# Edits to an antibody Fv against a plant DJ-1/PfpI domain-containing protein

The target was a DJ-1/PfpI domain-containing protein from Viridiplantae.

Target sequence: MRSNHDDEHTFKEFNPVQWTFDNPPRILVPIANGSEEMEAVIIIDMLRRAKANVVVASVEDKLDEAAKLSYDLIVLPGGLGGAQTFPNSETLVNLLKKQRESNKYYGAICASPGKKATAFPAMCNKLSDQSEVENRVVVDGNLITSRGPGTSIEFALAIVEKLLGRKLALELAKAVVFGRP

Starting Fv, numbered sequentially along each chain: VH: EVQLVESGGGVVQPGRSLRLSCAASGFTFSKHDMHWVRQAPGKGLEWVAVIEQDGNHKYYADSVKGRFTISRDNSKSTLYLQMNNLRAEDTAVYYCARDIDTGIFTRYPPEESLDYWGQGTLVTVSS VL: QSVLTQPPSVSAAPGQKVTISCSGSSSNIEDYGVSWYQQLPGTAPKLLIYDDNKRASGIPDRFSGSKSGTSATLGITGLQTGDEADYYCGTYEDGYSAWVFGGGTKLTVL

The predicted pose of the binder on its target:
Amino acid sequence: MRSNHDDEHTFKEFNPVQWTFDNPPRILVPIANGSEEMEAVIIIDMLRRAKANVVVASVEDKLDEAAKLSYDLIVLPGGLGGAQTFPNSETLVNLLKKQRESNKYYGAICASPGKKATAFPAMCNKLSDQSEVENRVVVDGNLITSRGPGTSIEFALAIVEKLLGRKLALELAKAVVFGRP
Amino acid sequence: EVQLVESGGGVVQPGRSLRLSCAASGFTFSKHDMHWVRQAPGKGLEWVAVIEQDGNHKYYADSVKGRFTISRDNSKSTLYLQMNNLRAEDTAVYYCARDIDTGIFTRYPPEESLDYWGQGTLVTVSS
Amino acid sequence: QSVLTQPPSVSAAPGQKVTISCSGSSSNIEDYGVSWYQQLPGTAPKLLIYDDNKRASGIPDRFSGSKSGTSATLGITGLQTGDEADYYCGTYEDGYSAWVFGGGTKLTVL
């Protein structure tokens, strides 16, 4: 076997690219009948483009099996069906409590103020703060929230930055033609 | 007032190691990405490395990958550059610089600039 | 060779205007904000322009920036002898690195 005596190549082999992952973040996206399709699909698509390990689990069918794993993020799409179903899932409520208590990320796309389709209103409180009313995405420690289907791309990009870094978030925005004004 | 003060430069032989520090004050250090940029005598600026706000994501120029490690201690508001296996071509003034951007989506699109620089510290690699 | 290409030098008389170009690609200038830096002799670089055309705090309006496609331009009007310096463009870079500078332009005020 011919040895490559270019020492520069040897160092490159030992310093892999920082934005490729040996252990990609694991993300749970719970869904229910009536979950907002645009939000769910955009979240899943963007996070998978970022090379995260995305587990999609229906609350009514697969969530108990999914709950056997731990996650770097649990993120909820909105929608009236989710608003009715998510709070009644003891498994999901316990997962979210554990996620918050373990100081891991969690998030949701919330309904606009005055709309009925918000599964966990307490998660959405910061969206109504006077200091945040102009922000389409709100990051409050490990809680990330946003406002509706029209903010789903920004929401996913905020998640990518927090879990995977700003560089990947910027390059992903470019790849999906999420342009500058 | 924002201040960045580099230290740790000096004269070292090829193959040896050196650790640079950058003490930051006058801003919330943990909210900014931080960069190292170097300038060889009589030459232009060369970007060396960046470390993101929480220290979890790091990127390097090809010329230093595998030899240099950027790190930060947010509790001490200090940026570091560990330089191993130094070569003559690493001789330069090393600057630390602050990235202007503090957040993702209150600030999207990012503004992408290095708005404050330290005075630099000279590293000379000579046999 | 630098990923971002600048002319090595430019010159003009006091009171005149000069422009400094910075040529890049779709992996940097086209899609990301361009910033410009002034380095006076013996000093650290100083931010002049960011996000293509915004002036940093305290920078007079005779400094201006613009971008078209993969090319950015720094404009300096009303040249003063104190403007004699090296000027660098910089921006974000796709891929394995995260930042790139142009090779620099020495401005001489004659």
């Amino acid at each position: 076997m011919r040895s490559n005596h270019d020492d520069e190549h040897t160092f490159k082999e030992f310093n892999p690219v920082q934005w490729t992952f040996d252990n990609p973040p694991r993300i749970l996206v719970p869904i229910a009948n009536g979950s907002e399709e645009m939000e769910a699909v955009i979240i899943i698509d963007m996070l998978r483009r970022a090379k995260a390990n995305v587990v999609v689990a229906s609350v009514e069918d697969k969530l108990d099996e999914a709950a056997k794993l731990s996650y770097d993020l649990i993120v909820l799409p909105g929608g009236l069906g989710g608003a009715q179903t998510f709070p009644n899932s003891e498994t999901l409520v316990n997962l979210l409590k554990k996620q918050r208590e373990s100081n891991k990320y969690y998030g949701a796309i919330c309904a606009s103020p005055g709309k009925k389709a918000t599964a966990f209103p307490a998660m959405c409180n910061k969206l109504s703060d006077q200091s945040e009313v102009e922000n389409r995405v709100v990051v409050d420690g490990n809680l990330i929230t946003s406002r509706g289907p029209g903010t789903s791309i920004e929401f996913a990009l905020a998640i990518v930055e927090k879990l995977l870094g700003r560089k990947l978030a910027l390059e992903l925005a470019k790849a999906v033609v999420f342009g500058r004004p | 007032e924002v201040q960045l003060v580099e230290s740790g430069g000096g004269v070292v032989q090829p193959g040896r190691s050196l650790r640079l520090s950058c003490a930051a004050s006058g801003f919330t250090f943990s909210k900014h990405d931080m960069h190292w940029v170097r300038q060889a005598p009589g030459k232009g600026l060369e970007w060396v490395a960046v470390i993101e706000q929480d220290g979890n994501h790091k990127y390097y120029a090809d010329s230093v990958k595998g030899r240099f490690t950027i790190s930060r201690d947010n509790s001490k508001s200090t940026l570091y550059l560990q330089m191993n296996n130094l070569r003559a071509e690493d001789t330069a003034v090393y600057y630390c610089a602050r990235d202007i951007d503090t957040g993702i989506f209150t600030r999207y699109p990012p503004e992408e600039s290095l708005d404050y620089w330290g005075q630099g510290t000279l590293v000379t690699v000579s046999s | 060779q630098s990923v971002l290409t600048q002319p090595p030098s430019v010159s003009a008389a006091p009171g005149q205007k000069v422009t400094i170009s910075c040529s890049g690609s779709s992996s940097n200038i086209e899609d990301y904000g361009v910033s410009w830096y002034q380095q006076l002799p013996g000093t650290a670089p100083k931010l002049l322009i960011y996000d293509d055309n915004k002036r940093a705090s305290g920078i007079p309006d005779r400094f201006s920036g613009s971008k078209s496609g993969t090319s950015a331009t720094l404009g300096i009007t009303g040249l003063q002898t104190g403007d004699e310096a090296d000027y660098y463009c910089g921006t974000y870079e796709d891929g394995y690195s995260a930042w790139v500078f142009g090779g620099g332009t020495k401005l001489t005020v004659l």

All structures and binding outcomes below were predicted, and none came from experiment.

## 1. Heavy-chain Y108G + light-chain S97Y

Heavy-chain Y108G + light-chain S97Y was strongly disfavored by the calculation, and the starting design remained the incumbent. Heavy-chain Y108, in CDR-H3, had rested against target A173 and F178 and hydrogen-bonded to the F178 backbone. The backbone of light-chain S97, in CDR-L3, had accepted a hydrogen bond from target K167.

The mutant could not be placed reliably on the target, so its contacts were unknown. Glycine removed a large aromatic surface, while tyrosine may have crowded the loop around K167. Either edit could have been responsible.

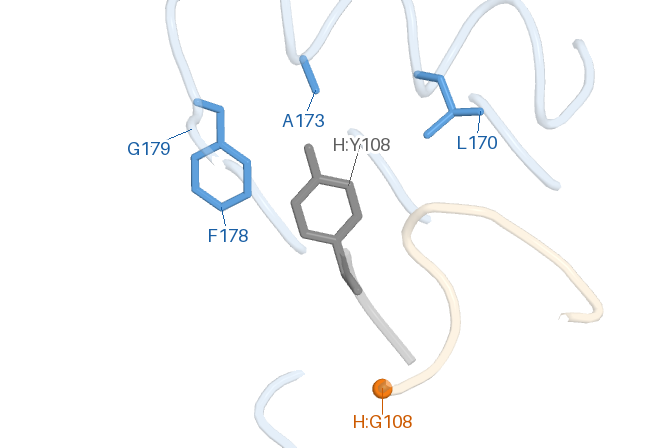
Heavy-chain Y108G is overlaid on the earlier design's pose near target L170, A173, F178 and G179, with the old side chain gray, the new residue orange and the target blue. Each close-up shows one of several predicted models, with close polar atoms joined by dashes; the text counts only contacts that most of the models share.

## 2. Heavy-chain Q53D

The calculation favored heavy-chain Q53D, which became the incumbent. The CDR-H2 glutamine had only grazed target K162, whereas aspartate formed a salt bridge with it. Placing a negative charge beside this helical lysine probably accounted for the gain.

Nearby, heavy-chain Y59 gained hydrogen bonds to the backbone of target R166 and K167. Heavy-chain E52 and H57 lost theirs to the backbone of target K167 and L164, respectively, and light-chain Y32 eased away from target K174.

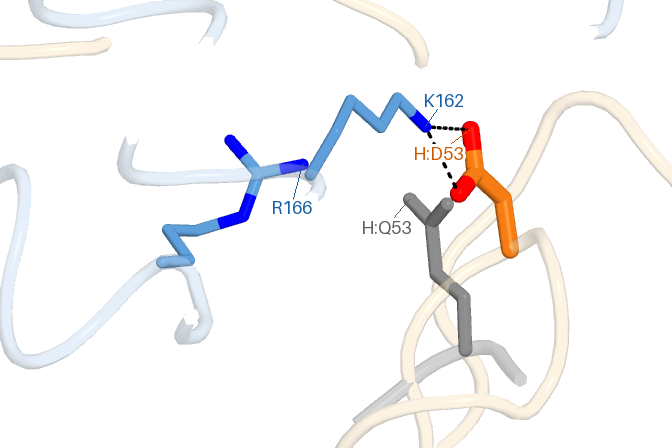
Heavy-chain Q53D is shown with target K162 and R166.

## 3. Light-chain Y32E + Y96F

Light-chain Y32E + Y96F was disfavored by a wide margin and was dropped. Both tyrosines had been peripheral in the incumbent: Y32, in CDR-L1, brushed target L170 and K174, and Y96, in CDR-L3, brushed target K167.

No dependable binding geometry emerged for the mutant. One edit exchanged a ring for a charge and the other removed only a hydroxyl, but their effects could not be separated. Such faint original contacts did not explain so large a loss.

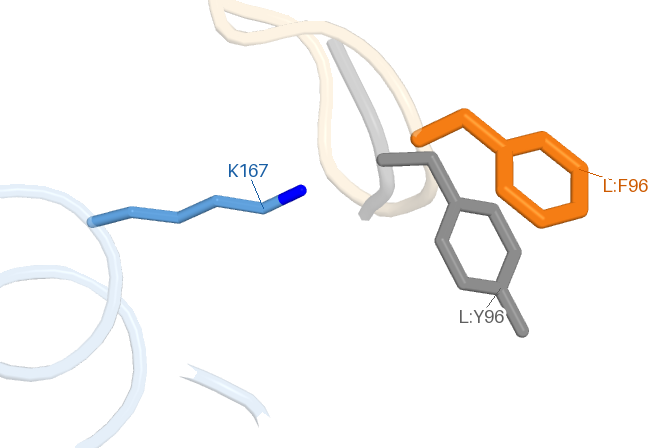
Light-chain Y96F is shown beside target K167.

## 4. Light-chain S26T

The calculation was indifferent to light-chain S26T, and the incumbent was retained. The backbone of this CDR-L1 serine had hydrogen-bonded to target K174, while the threonine made only marginal contact with that lysine. The bond appeared dispensable, perhaps because light-chain D94 also engaged K174.

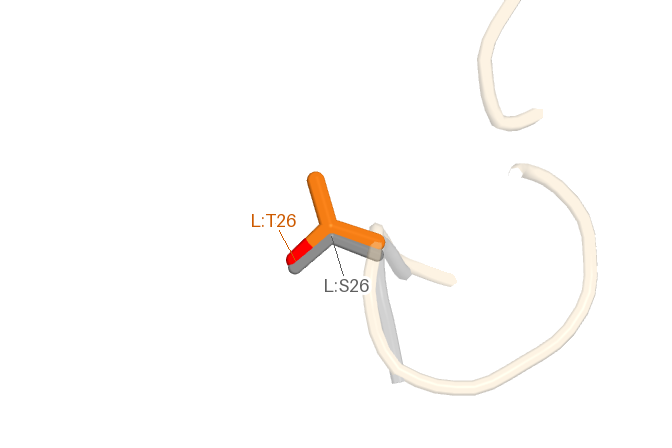
Light-chain S26T is shown with the earlier binder overlaid on the new pose and no target residue near enough to draw.

## 5. Heavy-chain E112L

Heavy-chain E112L was favored by the calculation and joined Q53D in the incumbent. The CDR-H3 glutamate had formed a salt bridge with target R166, whereas leucine only skimmed R166 and L170. Heavy-chain Y108 also lost contact with target G179.

The contacts alone did not explain the improvement. Heavy-chain D33 and D99 already paired with R166, so a further carboxylate may have added more repulsion and desolvation cost than attraction.

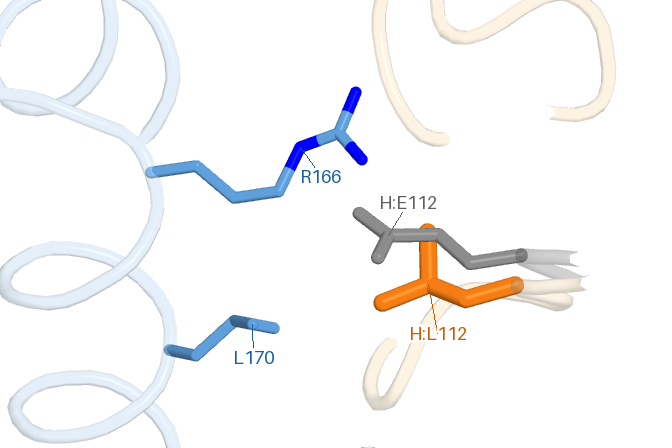
Heavy-chain E112L is shown with target R166 and L170.

## 6. Heavy-chain Y108D + P110L

The calculation disfavored heavy-chain Y108D + P110L, and neither CDR-H3 edit was kept. Y108 had lain against target F178, but aspartate instead met target R180 in a salt bridge. Position 110 traded a light touch on target L170 for an equally light one on R180. Heavy-chain P109 took up contact with F178, and light-chain Y32 returned to target K174.

An exposed salt bridge may have been poor compensation for an aromatic ring on a nonpolar patch. Losing the rigid proline could also have unsettled the loop.

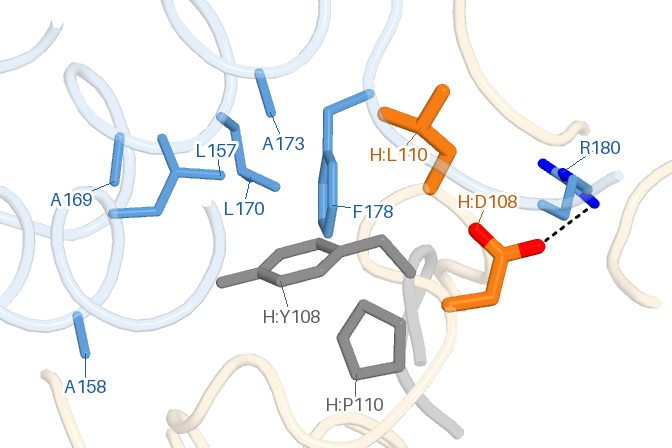
Heavy-chain Y108D + P110L is shown with target L157, A158, A169, L170, A173, F178 and R180.

## 7. Heavy-chain D33W

Heavy-chain D33W was disfavored relative to the incumbent and was discarded. The CDR-H1 aspartate had held target R166 in a salt bridge. Tryptophan lay against R166 and E161 but offered no countercharge. Heavy-chain E52 also lost its contacts with target G165 and R166, including a hydrogen bond to the R166 backbone.

New contacts from heavy-chain F105 and Y108 to target F178 and G179 did not make up the difference. Position 33 appeared to suit a small acid that paired with the arginine and left room for E52.

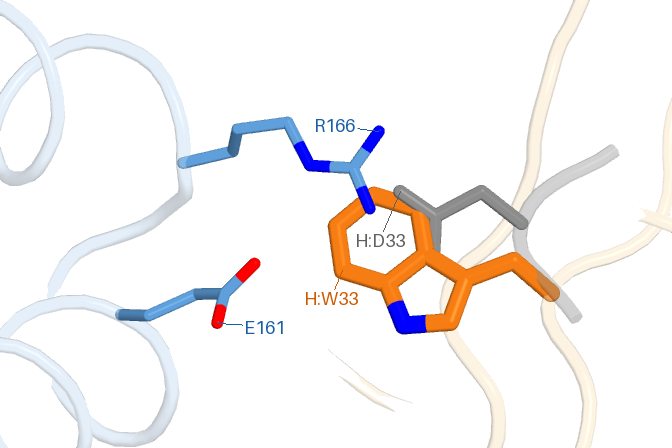
Heavy-chain D33W is shown with target E161 and R166.

## 8. Light-chain D94W

Light-chain D94W was heavily disfavored by the calculation, leaving the incumbent in place. This CDR-L3 aspartate had formed a salt bridge with target K174, although it also sat near the like charge of target E171. Tryptophan removed both interactions and spread across L170, E171 and K174.

Light-chain D31 lost its packing with K174, and heavy-chain E52 lost contact with target G165. Added contacts elsewhere, including light-chain Y92 with target R166, did not compensate. The charge pair with K174 was probably worth more than the extra surface or the relief from repulsion.

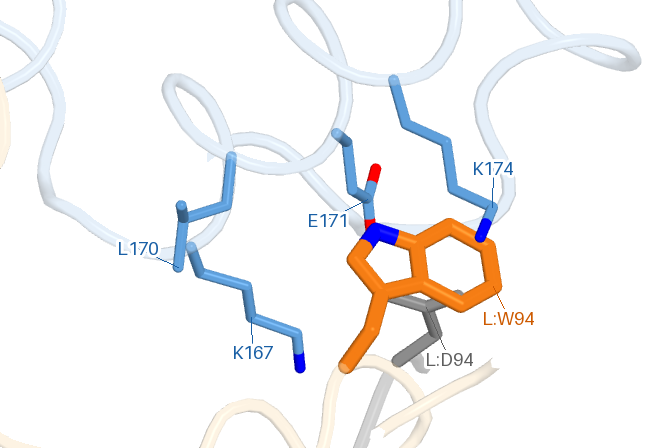
Light-chain D94W is shown with target K167, L170, E171 and K174.

## 9. Heavy-chain F105K

Heavy-chain F105K was neither favored nor disfavored, and it was not adopted. The CDR-H3 phenylalanine had made little contact with target E161. With lysine, the Fv repositioned: K105 formed a salt bridge with E161, leaned on target V137 and made backbone-to-backbone hydrogen bonds with target R136 and V137. Heavy-chain G103 paired similarly with target V139.

The new arrangement also brought like charges together. K105 approached target R166, and heavy-chain D101 approached E161 while gaining a salt bridge to R166. Attraction and repulsion may have roughly cancelled.

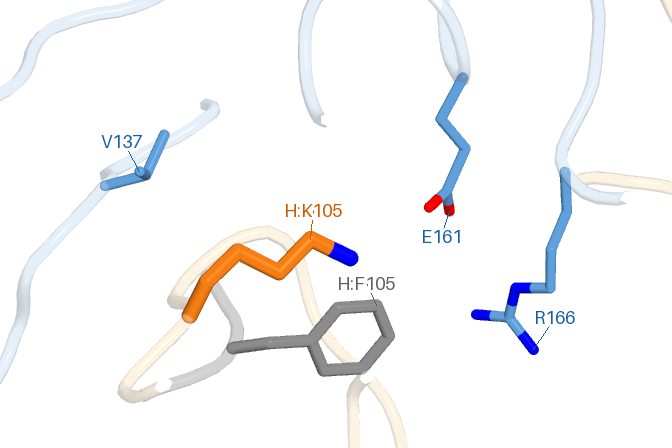
Heavy-chain F105K is shown with target V137, E161 and R166.

## 10. Heavy-chain Y59H + light-chain Y96L

The calculation sharply disfavored heavy-chain Y59H + light-chain Y96L, so both tyrosines stayed. Heavy-chain Y59, in CDR-H2, had rested against target K167 and hydrogen-bonded to the backbone of R166 and K167. Light-chain Y96 had only grazed K167.

The mutant's placement was too uncertain to interpret. The shorter histidine may have failed to reach the target backbone, but the loss of the light-chain ring could equally have contributed.

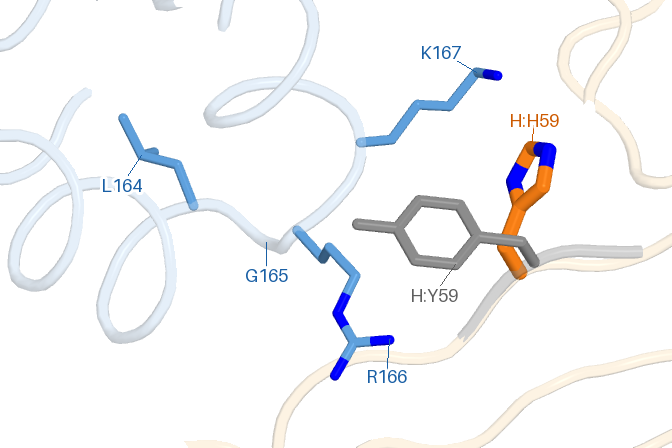
Heavy-chain Y59H is overlaid on the earlier design's pose near target L164, G165, R166 and K167.

## 11. Heavy-chain H57F + D101V

Heavy-chain H57F + D101V was favored by the calculation, and both edits entered the incumbent. In CDR-H2, H57 had contacted target L164 and G165 and hydrogen-bonded to the G165 backbone. Phenylalanine gave up that bond but extended its coverage to L163. In CDR-H3, D101 had lacked a persistent contact, whereas valine settled against target R166.

R166 gained a salt bridge with heavy-chain D53 and a hydrogen bond to the heavy-chain G103 backbone, while losing its salt bridge with heavy-chain D99. Heavy-chain I104 gained contact with target K162, and heavy-chain Y59 lost its hydrogen bonds to the target backbone. Better nonpolar coverage of the helix end and less crowding of acids were both plausible causes, but neither edit was tested alone.

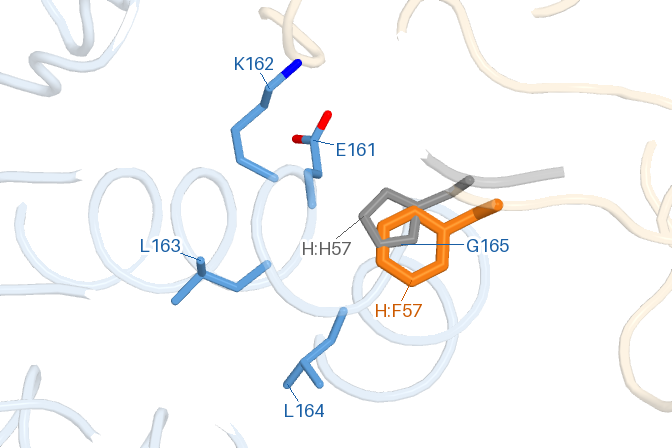
Heavy-chain H57F is shown with target E161, K162, L163, L164 and G165.

## 12. Heavy-chain G103Y

Heavy-chain G103Y was strongly disfavored and was not carried forward. The backbone of this CDR-H3 glycine had hydrogen-bonded to target R166. Tyrosine instead lay against target V139, E161 and K162, with a hydrogen bond to K162, and the Fv moved on the target.

Heavy-chain D53 and V101 lost their hold on R166, and heavy-chain I104 left target V137. New contacts from heavy-chain T102 and I104 to R166 did not offset this. Glycine's small size or backbone freedom probably allowed the loop to fit closely around the arginine.

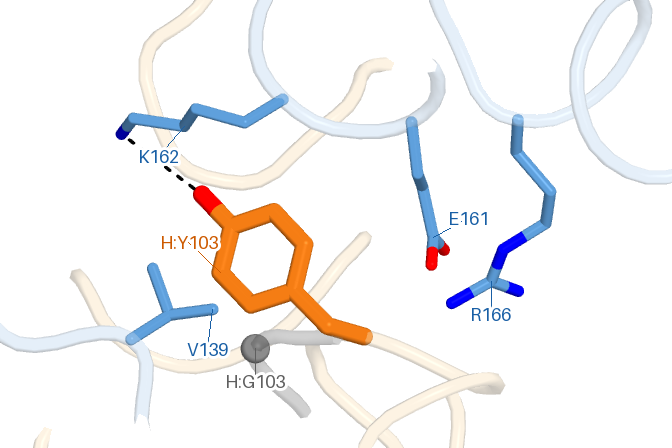
Heavy-chain G103Y is shown with target V139, E161, K162 and R166.

## 13. Heavy-chain F105L + Y108W

The calculation disfavored heavy-chain F105L + Y108W, and the incumbent stood. Leucine preserved the contacts of F105 with target E161, R166 and L170, including the backbone hydrogen bond to E161. Tryptophan covered target L157, L170, A173 and F178, as Y108 had, and added A169, but lost the tyrosine's hydrogen bond to E161.

Further contacts appeared at target G179, K174 and K167, yet did not rescue the mutant. The missing tyrosine hydroxyl was one possible cause, and a poorer fit of the smaller leucine was another.

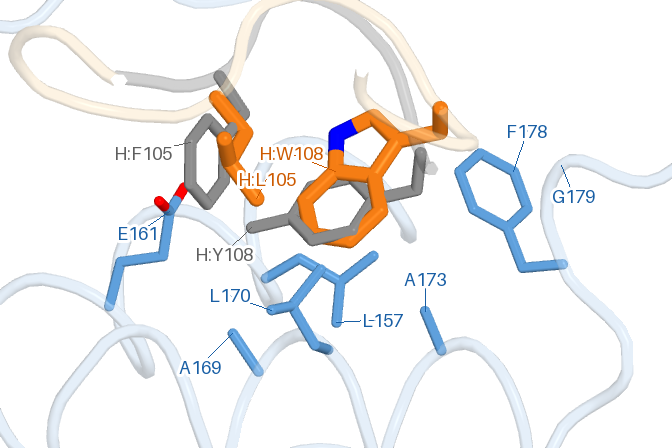
Heavy-chain F105L + Y108W is shown with target L157, E161, A169, L170, A173, F178 and G179.

## 14. Light-chain Y96G

Light-chain Y96G was disfavored by the calculation and was set aside. Tyrosine and glycine both made only slight contact with target K167, but the Fv shifted. Heavy-chain D53, V101 and G103 lost their interactions with target R166, while heavy-chain Y59 and I104 formed new ones.

Direct contacts at position 96 did not explain the loss, which suggested that the tyrosine supported the loop's shape or the binding orientation. The earlier mutants containing Y96F and Y96L were consistent with this, although each carried another edit.

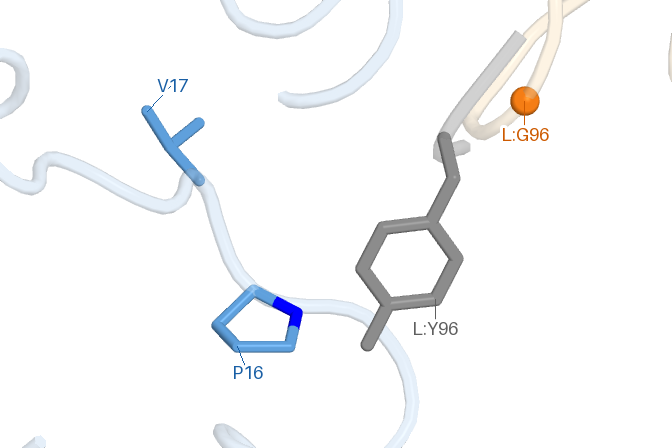
Light-chain Y96G is shown with target P16 and V17.

## Final design and the target's preferences

The best design carried heavy-chain Q53D + H57F + D101V + E112L and an unchanged light chain. The calculation strongly favored it over the start, and its interface was predicted with confidence.

Final Fv: VH: EVQLVESGGGVVQPGRSLRLSCAASGFTFSKHDMHWVRQAPGKGLEWVAVIEDDGNFKYYADSVKGRFTISRDNSKSTLYLQMNNLRAEDTAVYYCARDIVTGIFTRYPPELSLDYWGQGTLVTVSS VL: QSVLTQPPSVSAAPGQKVTISCSGSSSNIEDYGVSWYQQLPGTAPKLLIYDDNKRASGIPDRFSGSKSGTSATLGITGLQTGDEADYYCGTYEDGYSAWVFGGGTKLTVL

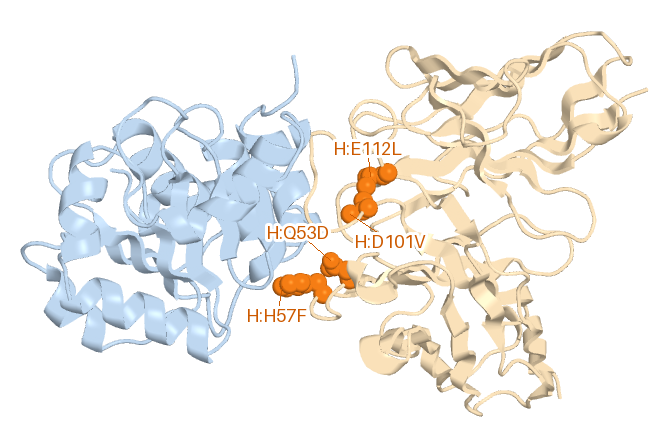
The final complex is shown with the target pale blue, the binder pale orange and the side chains that differ from the start as orange spheres.

The predictions favored small acids placed against the target's basic helical residues. In the final model, heavy-chain D33 and D53 paired with target R166, heavy-chain D54 with K162, and light-chain D31 and D94 with K174, with D31 also reaching R180. Target K167 was held by light-chain Y92 and the CDR-L3 backbone. More acid was not always better: leucine was preferred at heavy-chain 112, as was valine at heavy-chain 101 when accompanied by H57F.

Nonpolar side chains covered much of the remaining site. Heavy-chain F57 lay over target L163 to G165, and heavy-chain I104 reached the strand residues V137 and V139. Heavy-chain F105 and Y108 covered L170, with Y108 extending to L157, A173 and F178 and bonding to E161. Every mutant that replaced Y108 was disfavored, though always alongside another edit.

The predictions argued against replacing heavy-chain D33, heavy-chain G103 or light-chain D94 with bulky aromatics, and against removing the side chain of light-chain Y96. Overall, they favored well-placed acids, a close nonpolar fit and a preserved arrangement around target R166 over simply adding contact surface.